# Side-chain swaps in an antibody Fv against a bacterial HMA domain

The target was a bacterial HMA domain-containing protein.

Target sequence: METINLTVSGMTCGTCVNHVEKAINSIAGVQRVEVDLASGAVKVEGNVSQHMKEIIEALEKDGYPAKISSDVSPQAKAKSGSCKSGTSCCCN

Starting Fv: VH: EVQLVQSGAEVKKPGSSVKVSCKASGYTFNGGDISWVRQAPGQGLEWMGEIGLKYGITYYAQKFQGRVTITADESTSTAYMELSSLRSEDTAVYYCARTLEPYSIYLAYWGQGTLVTVSS VL: NFMLTQPHSVSESPGKTVTISCTRSSGSISRNSVQWYQQRPGSAPTTVIYRISERPSGVPDRFSGSIDSSSNSASLTISGLKTEDEADYYCQSYDFSLDAFVFGGGTKLTVL

Co-folded model of the target and the binder:
Amino acid sequence: METINLTVSGMTCGTCVNHVEKAINSIAGVQRVEVDLASGAVKVEGNVSQHMKEIIEALEKDGYPAKISSDVSPQAKAKSGSCKSGTSCCCN
Amino acid sequence: EVQLVQSGAEVKKPGSSVKVSCKASGYTFNGGDISWVRQAPGQGLEWMGEIGLKYGITYYAQKFQGRVTITADESTSTAYMELSSLRSEDTAVYYCARTLEPYSIYLAYWGQGTLVTVSS
Amino acid sequence: NFMLTQPHSVSESPGKTVTISCTRSSGSISRNSVQWYQQRPGSAPTTVIYRISERPSGVPDRFSGSIDSSSNSASLTISGLKTEDEADYYCQSYDFSLDAFVFGGGTKLTVL
């Protein structure tokens, strides 16, 4: 059981959060995903260290660049918005 | 700017081992992963393995499993690749390369290469 | 697991456009990012395209990358060819079932 923290760009509304959660949850070993839209912080829990390349690639392919957080501070700016779910994400 | 500087050329006998070093400078050591890629004379690029510097996770190509060991020493900002039971077909230039970010699947920075010659 | 197949060589005249293909043997080419590396004779490789179509700083915009799902391939396109573009070019992707980087066999570009 491991916890790995990511900083994920490109999330602008709740629909983006759902896409990110779905992409991560589809990867083997993932048990829990917590997404903070305002900060872009994403916590991934499970047996996931051997699958983190796949997780990051899945997010990047969906238009959500991700990298491992080395930041121990949850400094984040609130962003809110909503858009229709569909084939593209919000703000398009 | 990330710079990767590798150890010098080596001449080895069949059956021995070689350990090539790759020293990172100009950036934080654990800001990416270090892959090892070799190229035999006149041949293409062949991936050997990788160490994730942040969490110490290693990956090995199936062909080299059991003969290659990849390690890192954070205090000296140096990664190492050791290849054992050398054969003449292991004669190649050995490159280290670093990913742009931890866990990324693309190589951004390349070392200069280390020629390893295996001959009797 | 999959392989990446490239033509052994391509050639074209200065000022023209060349496209180098990279065909994935199984699974979709769009499943993973594709990178391209340039290796001039006697030199270490350098990265010219990552994430299918992105250029690192310092790479000219005449280098471009794309994918084509119908042929299951990625392409490196070099327009306005210069003699300095004469090099070996490798595509690369990642096999998550093996946890391994996968390189194509390489393509020698000759600028005539």
């Amino acid at each position: 059981m491991e916890t790995i923290n990511l900083t994920v760009s490109g999330m602008t509304c709740g629909t983006c959060v759902n896409h990110v959660e779905k992409a991560i949850n589809s990867i083997a070993g993932v048990q829990r995903v917590e997404v903070d839209l305002a900060s872009g912080a994403v916590k991934v829990e499970g047996n996931v260290s051997q699958h983190m390349k796949e997780i990051i690639e899945a997010l990047e392919k969906d238009g959500y660049p991700a990298k491992i957080s080395s930041d121990v501070s949850p400094q984040a700016k609130a962003k809110s918005g909503s858009c229709k779910s569909g084939t593209s994400c919000c703000c398009n | 700017e990330v710079q990767l500087v590798q150890s010098g050329a080596e001449v080895k006998k069949p059956g021995s081992s070689v350990k090539v070093s790759c020293k990172a400078s100009g950036y934080t050591f654990n800001g990416g992963d270090i892959s090892w890629v070799r190229q035999a004379p006149g041949q293409g690029l062949e991936w050997m393995g990788e160490i994730g510097l942040k969490y110490g996770i290693t990956y090995y190509a199936q062909k080299f499993q059991g003969r290659v060991t990849i390690t890192a020493d954070e205090s000296t900002s140096t990664a190492y690749m050791e290849l054992s039971s050398l054969r003449s077909e292991d004669t190649a230039v050995y490159y280290c390369a670093r990913t742009l970010e931890p866990y990324s699947i693309y190589l951004a920075y390349w070392g200069q290469g280390t020629l390893v010659t295996v001959s009797s | 697991n999959f392989m990446l197949t490239q033509p052994h060589s391509v050639s074209e005249s200065p000022g023209k456009t060349v496209t180098i293909s990279c065909t994935r043997s199984s699974g979709s080419i769009s499943r993973n990012s594709v990178q391209w590396y340039q290796q001039r004779p006697g030199s270490a490789p350098t990265t010219v395209i990552y994430r299918i179509s992105e250029r690192p700083s310092g790479v000219p915009d005449r280098f471009s990358g794309s994918i084509d799902s119908s042929s299951n391939s990625a392409s490196l396109t070099i327009s306005g060819l210069k003699t300095e573009d004469e090099a070996d070019y490798y595509c690369q992707s990642y096999d998550f079932s093996l946890d391994a980087f996968v390189f194509g066999g390489g393509t020698k570009l000759t600028v005539l």

Every structure and binding outcome here came from prediction, and none was measured.

## The VL edge near target Gln50 and Lys61

The first variant carried VL Asp99→Asn (numbering each chain sequentially), in CDR-L3, where the aspartate only grazed target Gln50. Engineered into the starting design, which served as the baseline, the swap was predicted to preserve binding. The asparagine grazed Gln50 too, while VH Tyr59 lost its packing against target Lys53. The charge at this edge seemed to matter little, and the baseline stayed as it was.

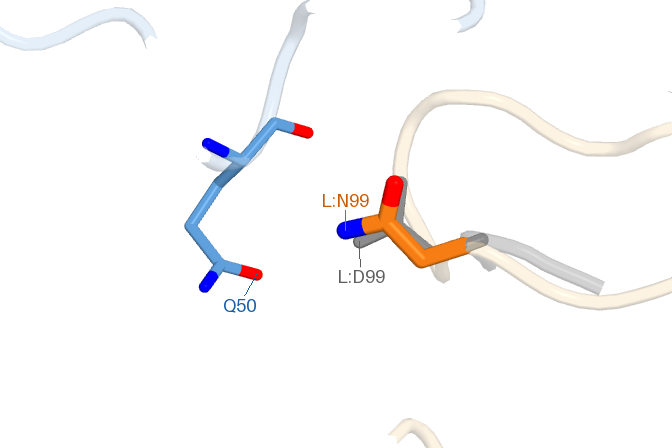
VL Asp99→Asn beside target Gln50, with the old side chain gray, the new one orange and the target blue. Each close-up shows one of several predicted models, with close polar atoms joined by dashes; a bond that most other predictions lack is treated as absent in the text.

Next came VL Arg31→Gly in CDR-L1, where the arginine made a backbone hydrogen bond with target Lys61. The predicted effect was a looser hold on the target. No reliable pose emerged, but glycine can still form backbone bonds, so the cost may have come from the missing side chain or a floppier loop.

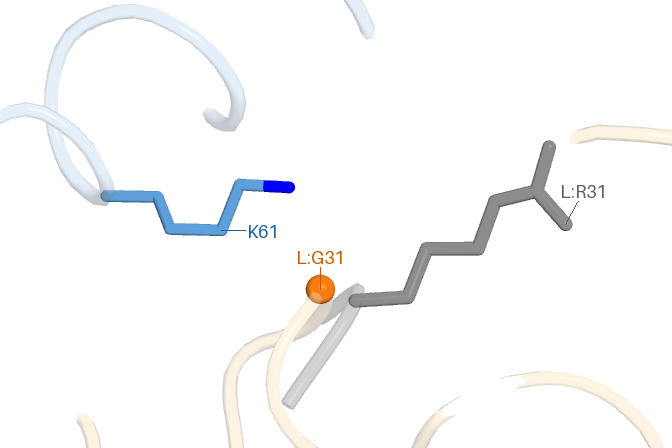
VL Arg31→Gly near target Lys61, superposed on the baseline pose.

## CDR-H3 across the target's helix and strand

VH Pro102→Thr replaced a proline that lightly brushed target Ile56 and Ile68. In the prediction, this variant looked like a worse binder than the baseline, and its placement was uncertain. Such faint contacts hardly explained the loss; the proline ring perhaps held CDR-H3 in a shape that positioned its neighbors.

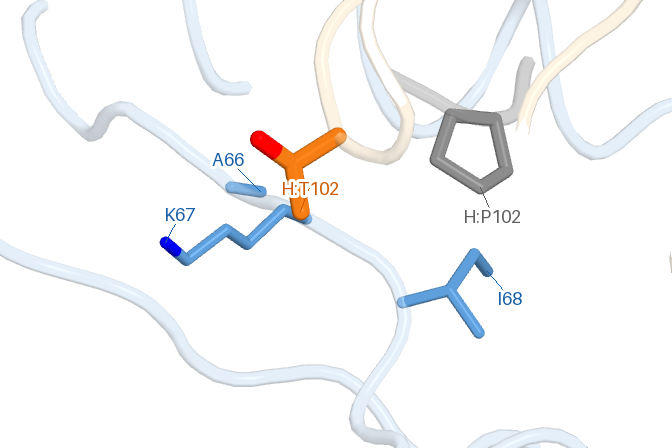
VH Pro102→Thr laid onto the baseline pose, with target Ala66, Lys67 and Ile68.

VH Tyr103→Leu was examined next. The tyrosine lay against target Met52, Lys53 and Ile56 on the helix and Ile68 on the strand. Predicted binding was diminished by the swap. There was no dependable pose to inspect, but leucine, though hydrophobic, probably lacked the reach and flat face needed to span both elements.

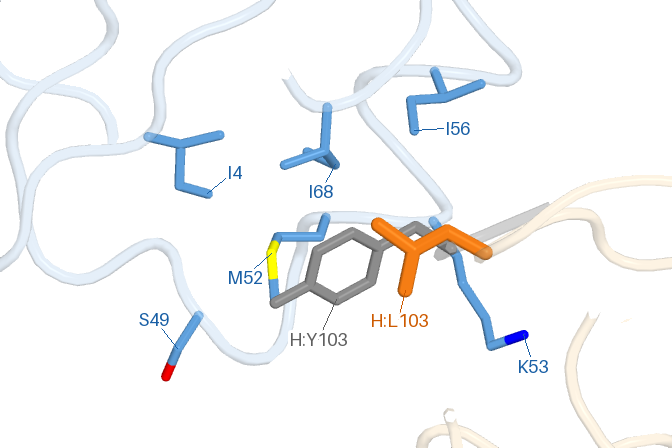
VH Tyr103→Leu among target Met52, Lys53, Ile56 and Ile68.

One position along, VH Ser104→Tyr altered a residue joined to target Lys53 by a backbone hydrogen bond. Computationally, this variant bound unfavorably compared with the baseline, and it could not be placed with confidence. A backbone approach that close plausibly left room for only a small side chain.

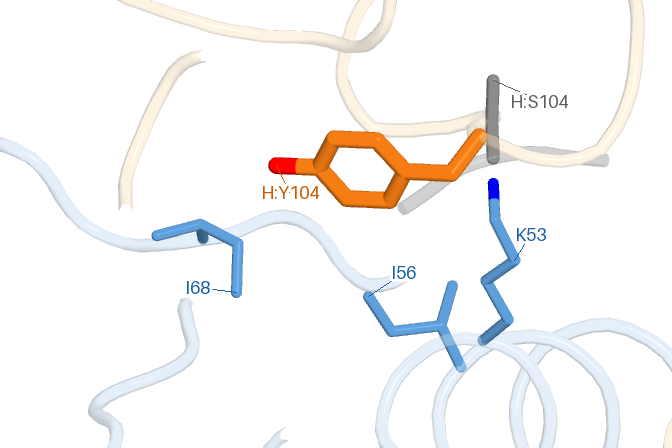
VH Ser104→Tyr overlaid on the baseline pose, with target Lys53, Ile56 and Ile68.

VH Glu101→Gln removed the charge from a side chain resting against target Lys67. Built into the baseline, the swap loosened predicted binding and left the pose unresolved. Glutamine is nearly the same shape as glutamate, so attraction to the lysine may have mattered, even though no salt bridge had been modelled.

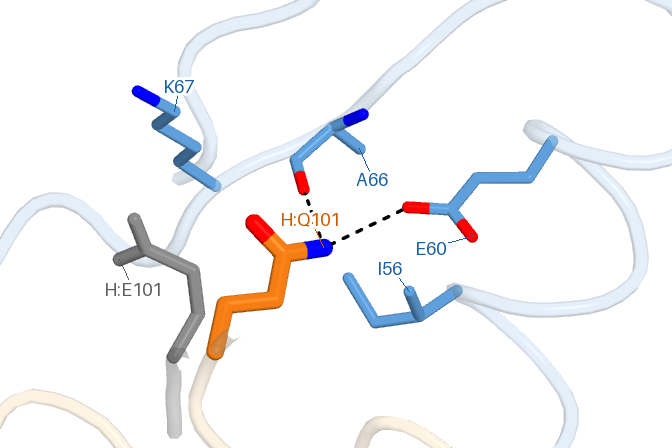
VH Glu101→Gln with target Ile56, Glu60, Ala66 and Lys67.

## CDR-L1 and CDR-L2 around target Lys61

VL Arg31→Trp put a bulky aromatic at the position that shared a backbone hydrogen bond with target Lys61. The computed hold on the target was looser, with no trustworthy pose. Since both glycine and tryptophan fell short, arginine's charge or flexible reach seemed more useful than bulk alone.

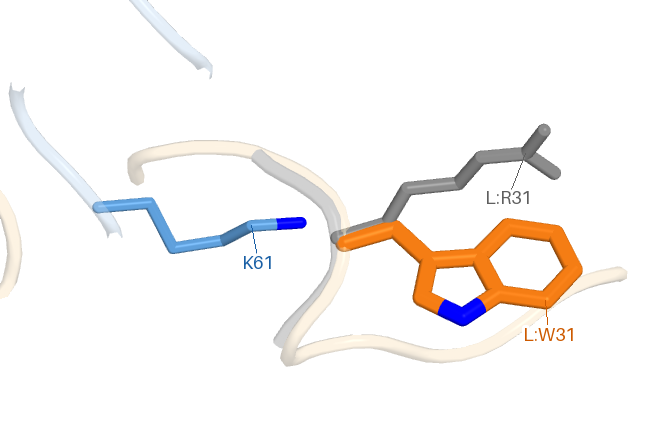
VL Arg31→Trp near target Lys61, superposed on the baseline pose.

VL Ile52→Asp changed a CDR-L2 residue that had no consistent contact with the target. This variant looked like a better binder than the baseline in the prediction. The aspartate formed a salt bridge with target Lys61, apparently turning an idle hydrophobic position into a partner for a nearby positive charge. The variant became the new baseline.

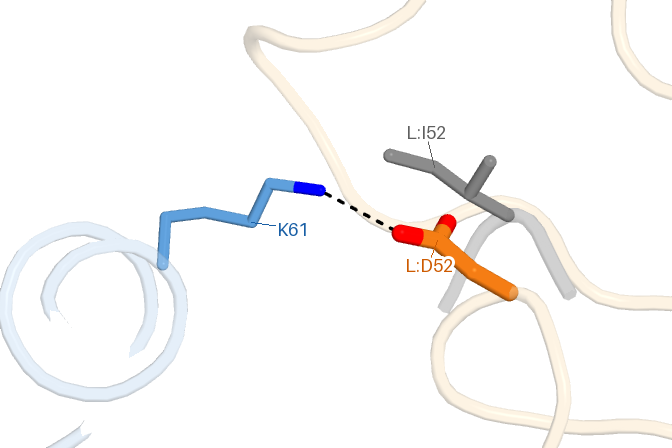
VL Ile52→Asp beside target Lys61.

## Around target Lys53 and Glu57

VH Ile105→Asp introduced an acid in CDR-H3, where the isoleucine leaned on target Lys53 and Glu57. Predicted binding was greatly diminished by it. No convincing pose remained, but the likely costs were lost nonpolar packing against those side chains and repulsion from Glu57.

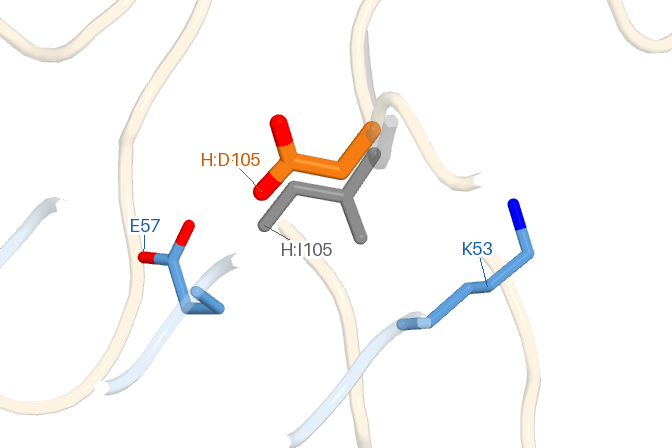
VH Ile105→Asp laid onto the baseline pose, with target Lys53 and Glu57.

VL Phe101→Asp replaced a CDR-L3 ring that made only glancing contact with target Lys53. Computationally, the variant bound very unfavorably compared with the baseline and had no well-defined pose. That small contact could not account for so large a drop. The ring may instead have supported the packing between VH and VL, where a buried charge would be costly.

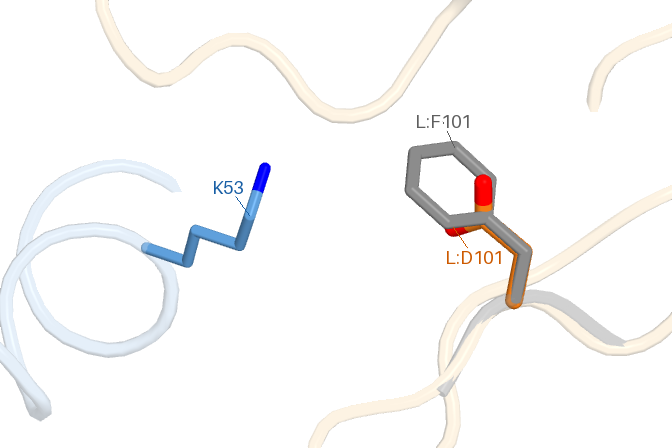
VL Phe101→Asp near target Lys53, overlaid on the baseline pose.

VL Asn32→Ser shortened a CDR-L1 side chain that skimmed target Glu57 and Lys61. Engineered into the baseline, the swap tightened predicted binding. Serine skimmed the same two residues, so the contacts offered no explanation; a smaller residue possibly let the loop settle more comfortably. It was carried forward alongside VL Asp52.

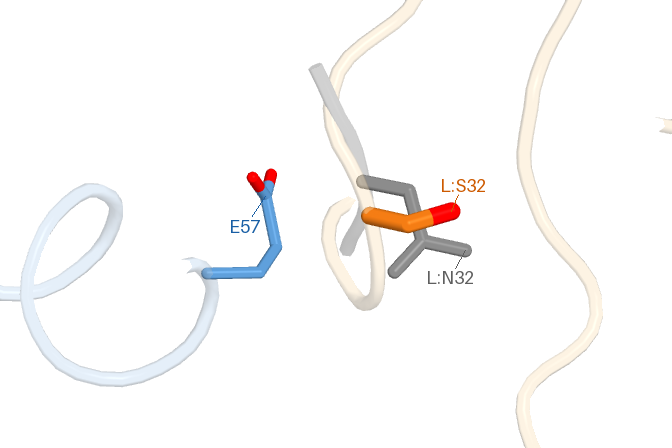
VL Asn32→Ser beside target Glu57.

Back in CDR-H3, VH Ser104→Asn modestly enlarged the residue with the backbone hydrogen bond to target Lys53. The predicted effect was a far looser hold, and the Fv could not be placed reliably. With tyrosine and asparagine both disfavored, tight space around the serine was the simplest reading.

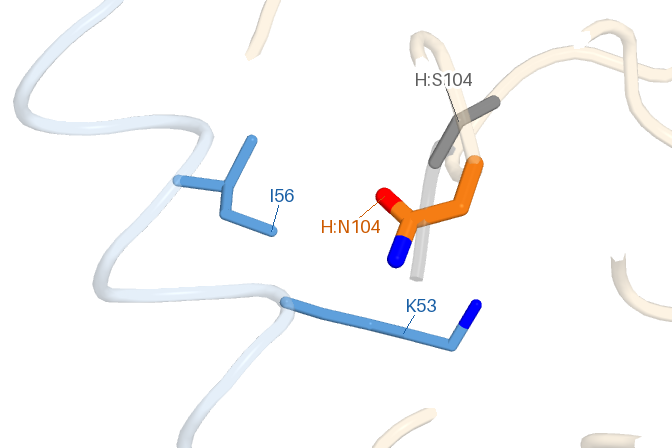
VH Ser104→Asn superposed on the baseline pose, with target Lys53 and Ile56.

## The target Ile68 patch and CDR-L3

VH Tyr103→Ile put a branched aliphatic in place of the ring covering target Met52, Lys53, Ile56 and Ile68. As modelled, this variant looked like a much worse binder than the baseline. Its pose was uncertain, but the result echoed leucine and suggested that hydrophobicity alone could not replace a broad aromatic surface.

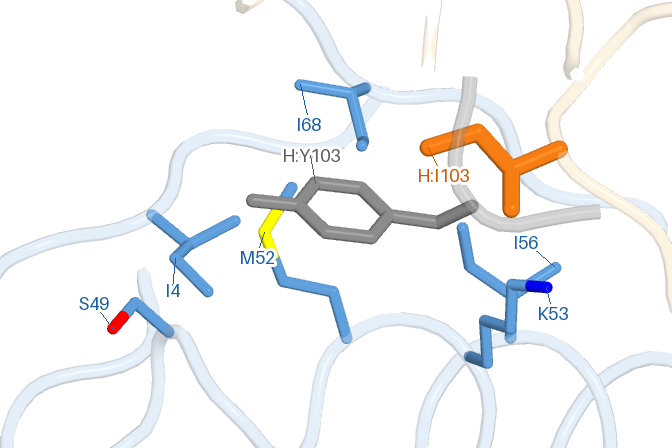
VH Tyr103→Ile among target Met52, Lys53, Ile56 and Ile68.

VH Lys54→Leu and VL Asp99→Asn were examined together. The CDR-H2 lysine lay against target Ile68, and the aspartate just reached target Gln50. Predicted binding was enhanced by the pair, and both swaps entered the baseline. Each new residue kept its predecessor's contact; elsewhere, VL Arg31 gained packing against target Glu54, and VH Tyr59 again lost its contact with target Lys53. Leucine was the likelier contributor, since it suits a nonpolar partner and the VL swap alone had been neutral. That comparison came from an earlier baseline, however, and the leucine was never tried by itself.

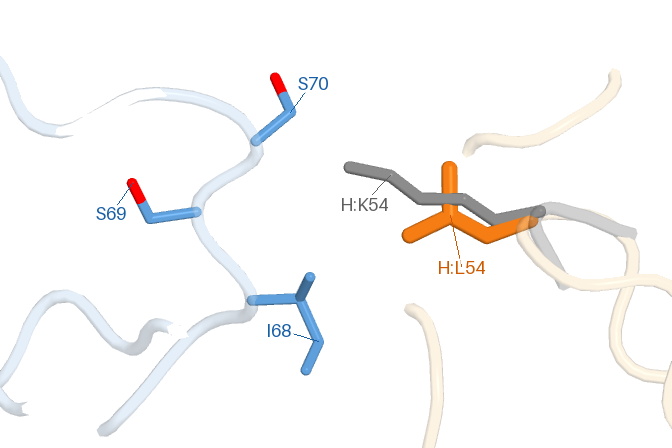
VH Lys54→Leu with target Ile68, Ser69 and Ser70.

VH Tyr103→Phe was paired with VL Phe96→Leu. The tyrosine covered target Met52, Lys53, Ile56 and Ile68, while the CDR-L3 phenylalanine lay along target Lys53, Glu54 and Glu57. Computationally, the variant bound comparably to the baseline. VH Phe103 lost the Ile56 contact but kept the others, and VL Leu96 touched the same residues as the ring it replaced. This suggested that the ring mattered more than the hydroxyl at VH 103, though the two swaps could have offset each other. Neither was kept.

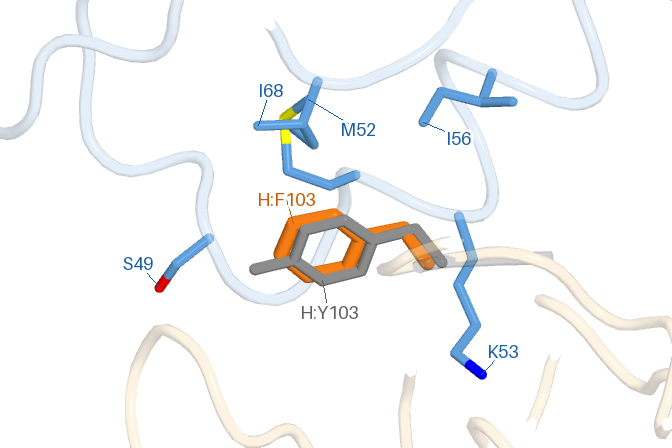
VH Tyr103→Phe with target Ser49, Met52, Lys53, Ile56 and Ile68.

## The whole interface

The best design combined VH Lys54→Leu with VL Asn32→Ser, Ile52→Asp and Asp99→Asn. It was predicted to bind far better than the start, with moderate confidence in the modelled interface.

Final Fv: VH: EVQLVQSGAEVKKPGSSVKVSCKASGYTFNGGDISWVRQAPGQGLEWMGEIGLLYGITYYAQKFQGRVTITADESTSTAYMELSSLRSEDTAVYYCARTLEPYSIYLAYWGQGTLVTVSS VL: NFMLTQPHSVSESPGKTVTISCTRSSGSISRSSVQWYQQRPGSAPTTVIYRDSERPSGVPDRFSGSIDSSSNSASLTISGLKTEDEADYYCQSYDFSLNAFVFGGGTKLTVL

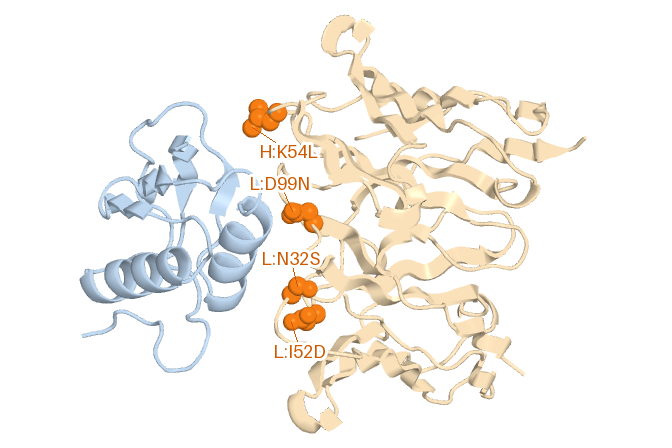
The final complex, with the target pale blue, the Fv pale orange and side chains that differ from the start as orange spheres.

The predictions favored a binder that answered the charges along the target's helix. In the final model, VH Asp33 and Glu50 formed salt bridges with target Lys53, while VL Arg31, Arg51 and Asp52 paired with target Glu54, Glu60 and Lys61, respectively. VL Ser33 hydrogen-bonded to target Glu57, and the backbone bond with target Lys61 now involved VL Ser30.

They also favored nonpolar packing beside those charges: an aromatic at VH 103 spanning helix and strand, isoleucine at VH 105, and a hydrophobic residue at VL 96, with VL Tyr94 also resting on target Lys53. Along the strand, the preferred design set VH Leu54 against target Ile68 and kept an acid at VH 101 beside target Lys67. Serine was preferred at VH 104 and VL 32, and VH Pro102 and VL Phe101 were worth keeping despite their slight contacts.

The swaps to avoid, by these predictions, were aliphatics at VH 103, larger side chains at VH 104, glycine or tryptophan at VL 31, and aspartate at VH 105 or VL 101. A nearby target lysine was not enough to justify an acid: aspartate helped at a previously idle position, and was strongly disfavored where it displaced a hydrophobic residue that seemed to support the interface.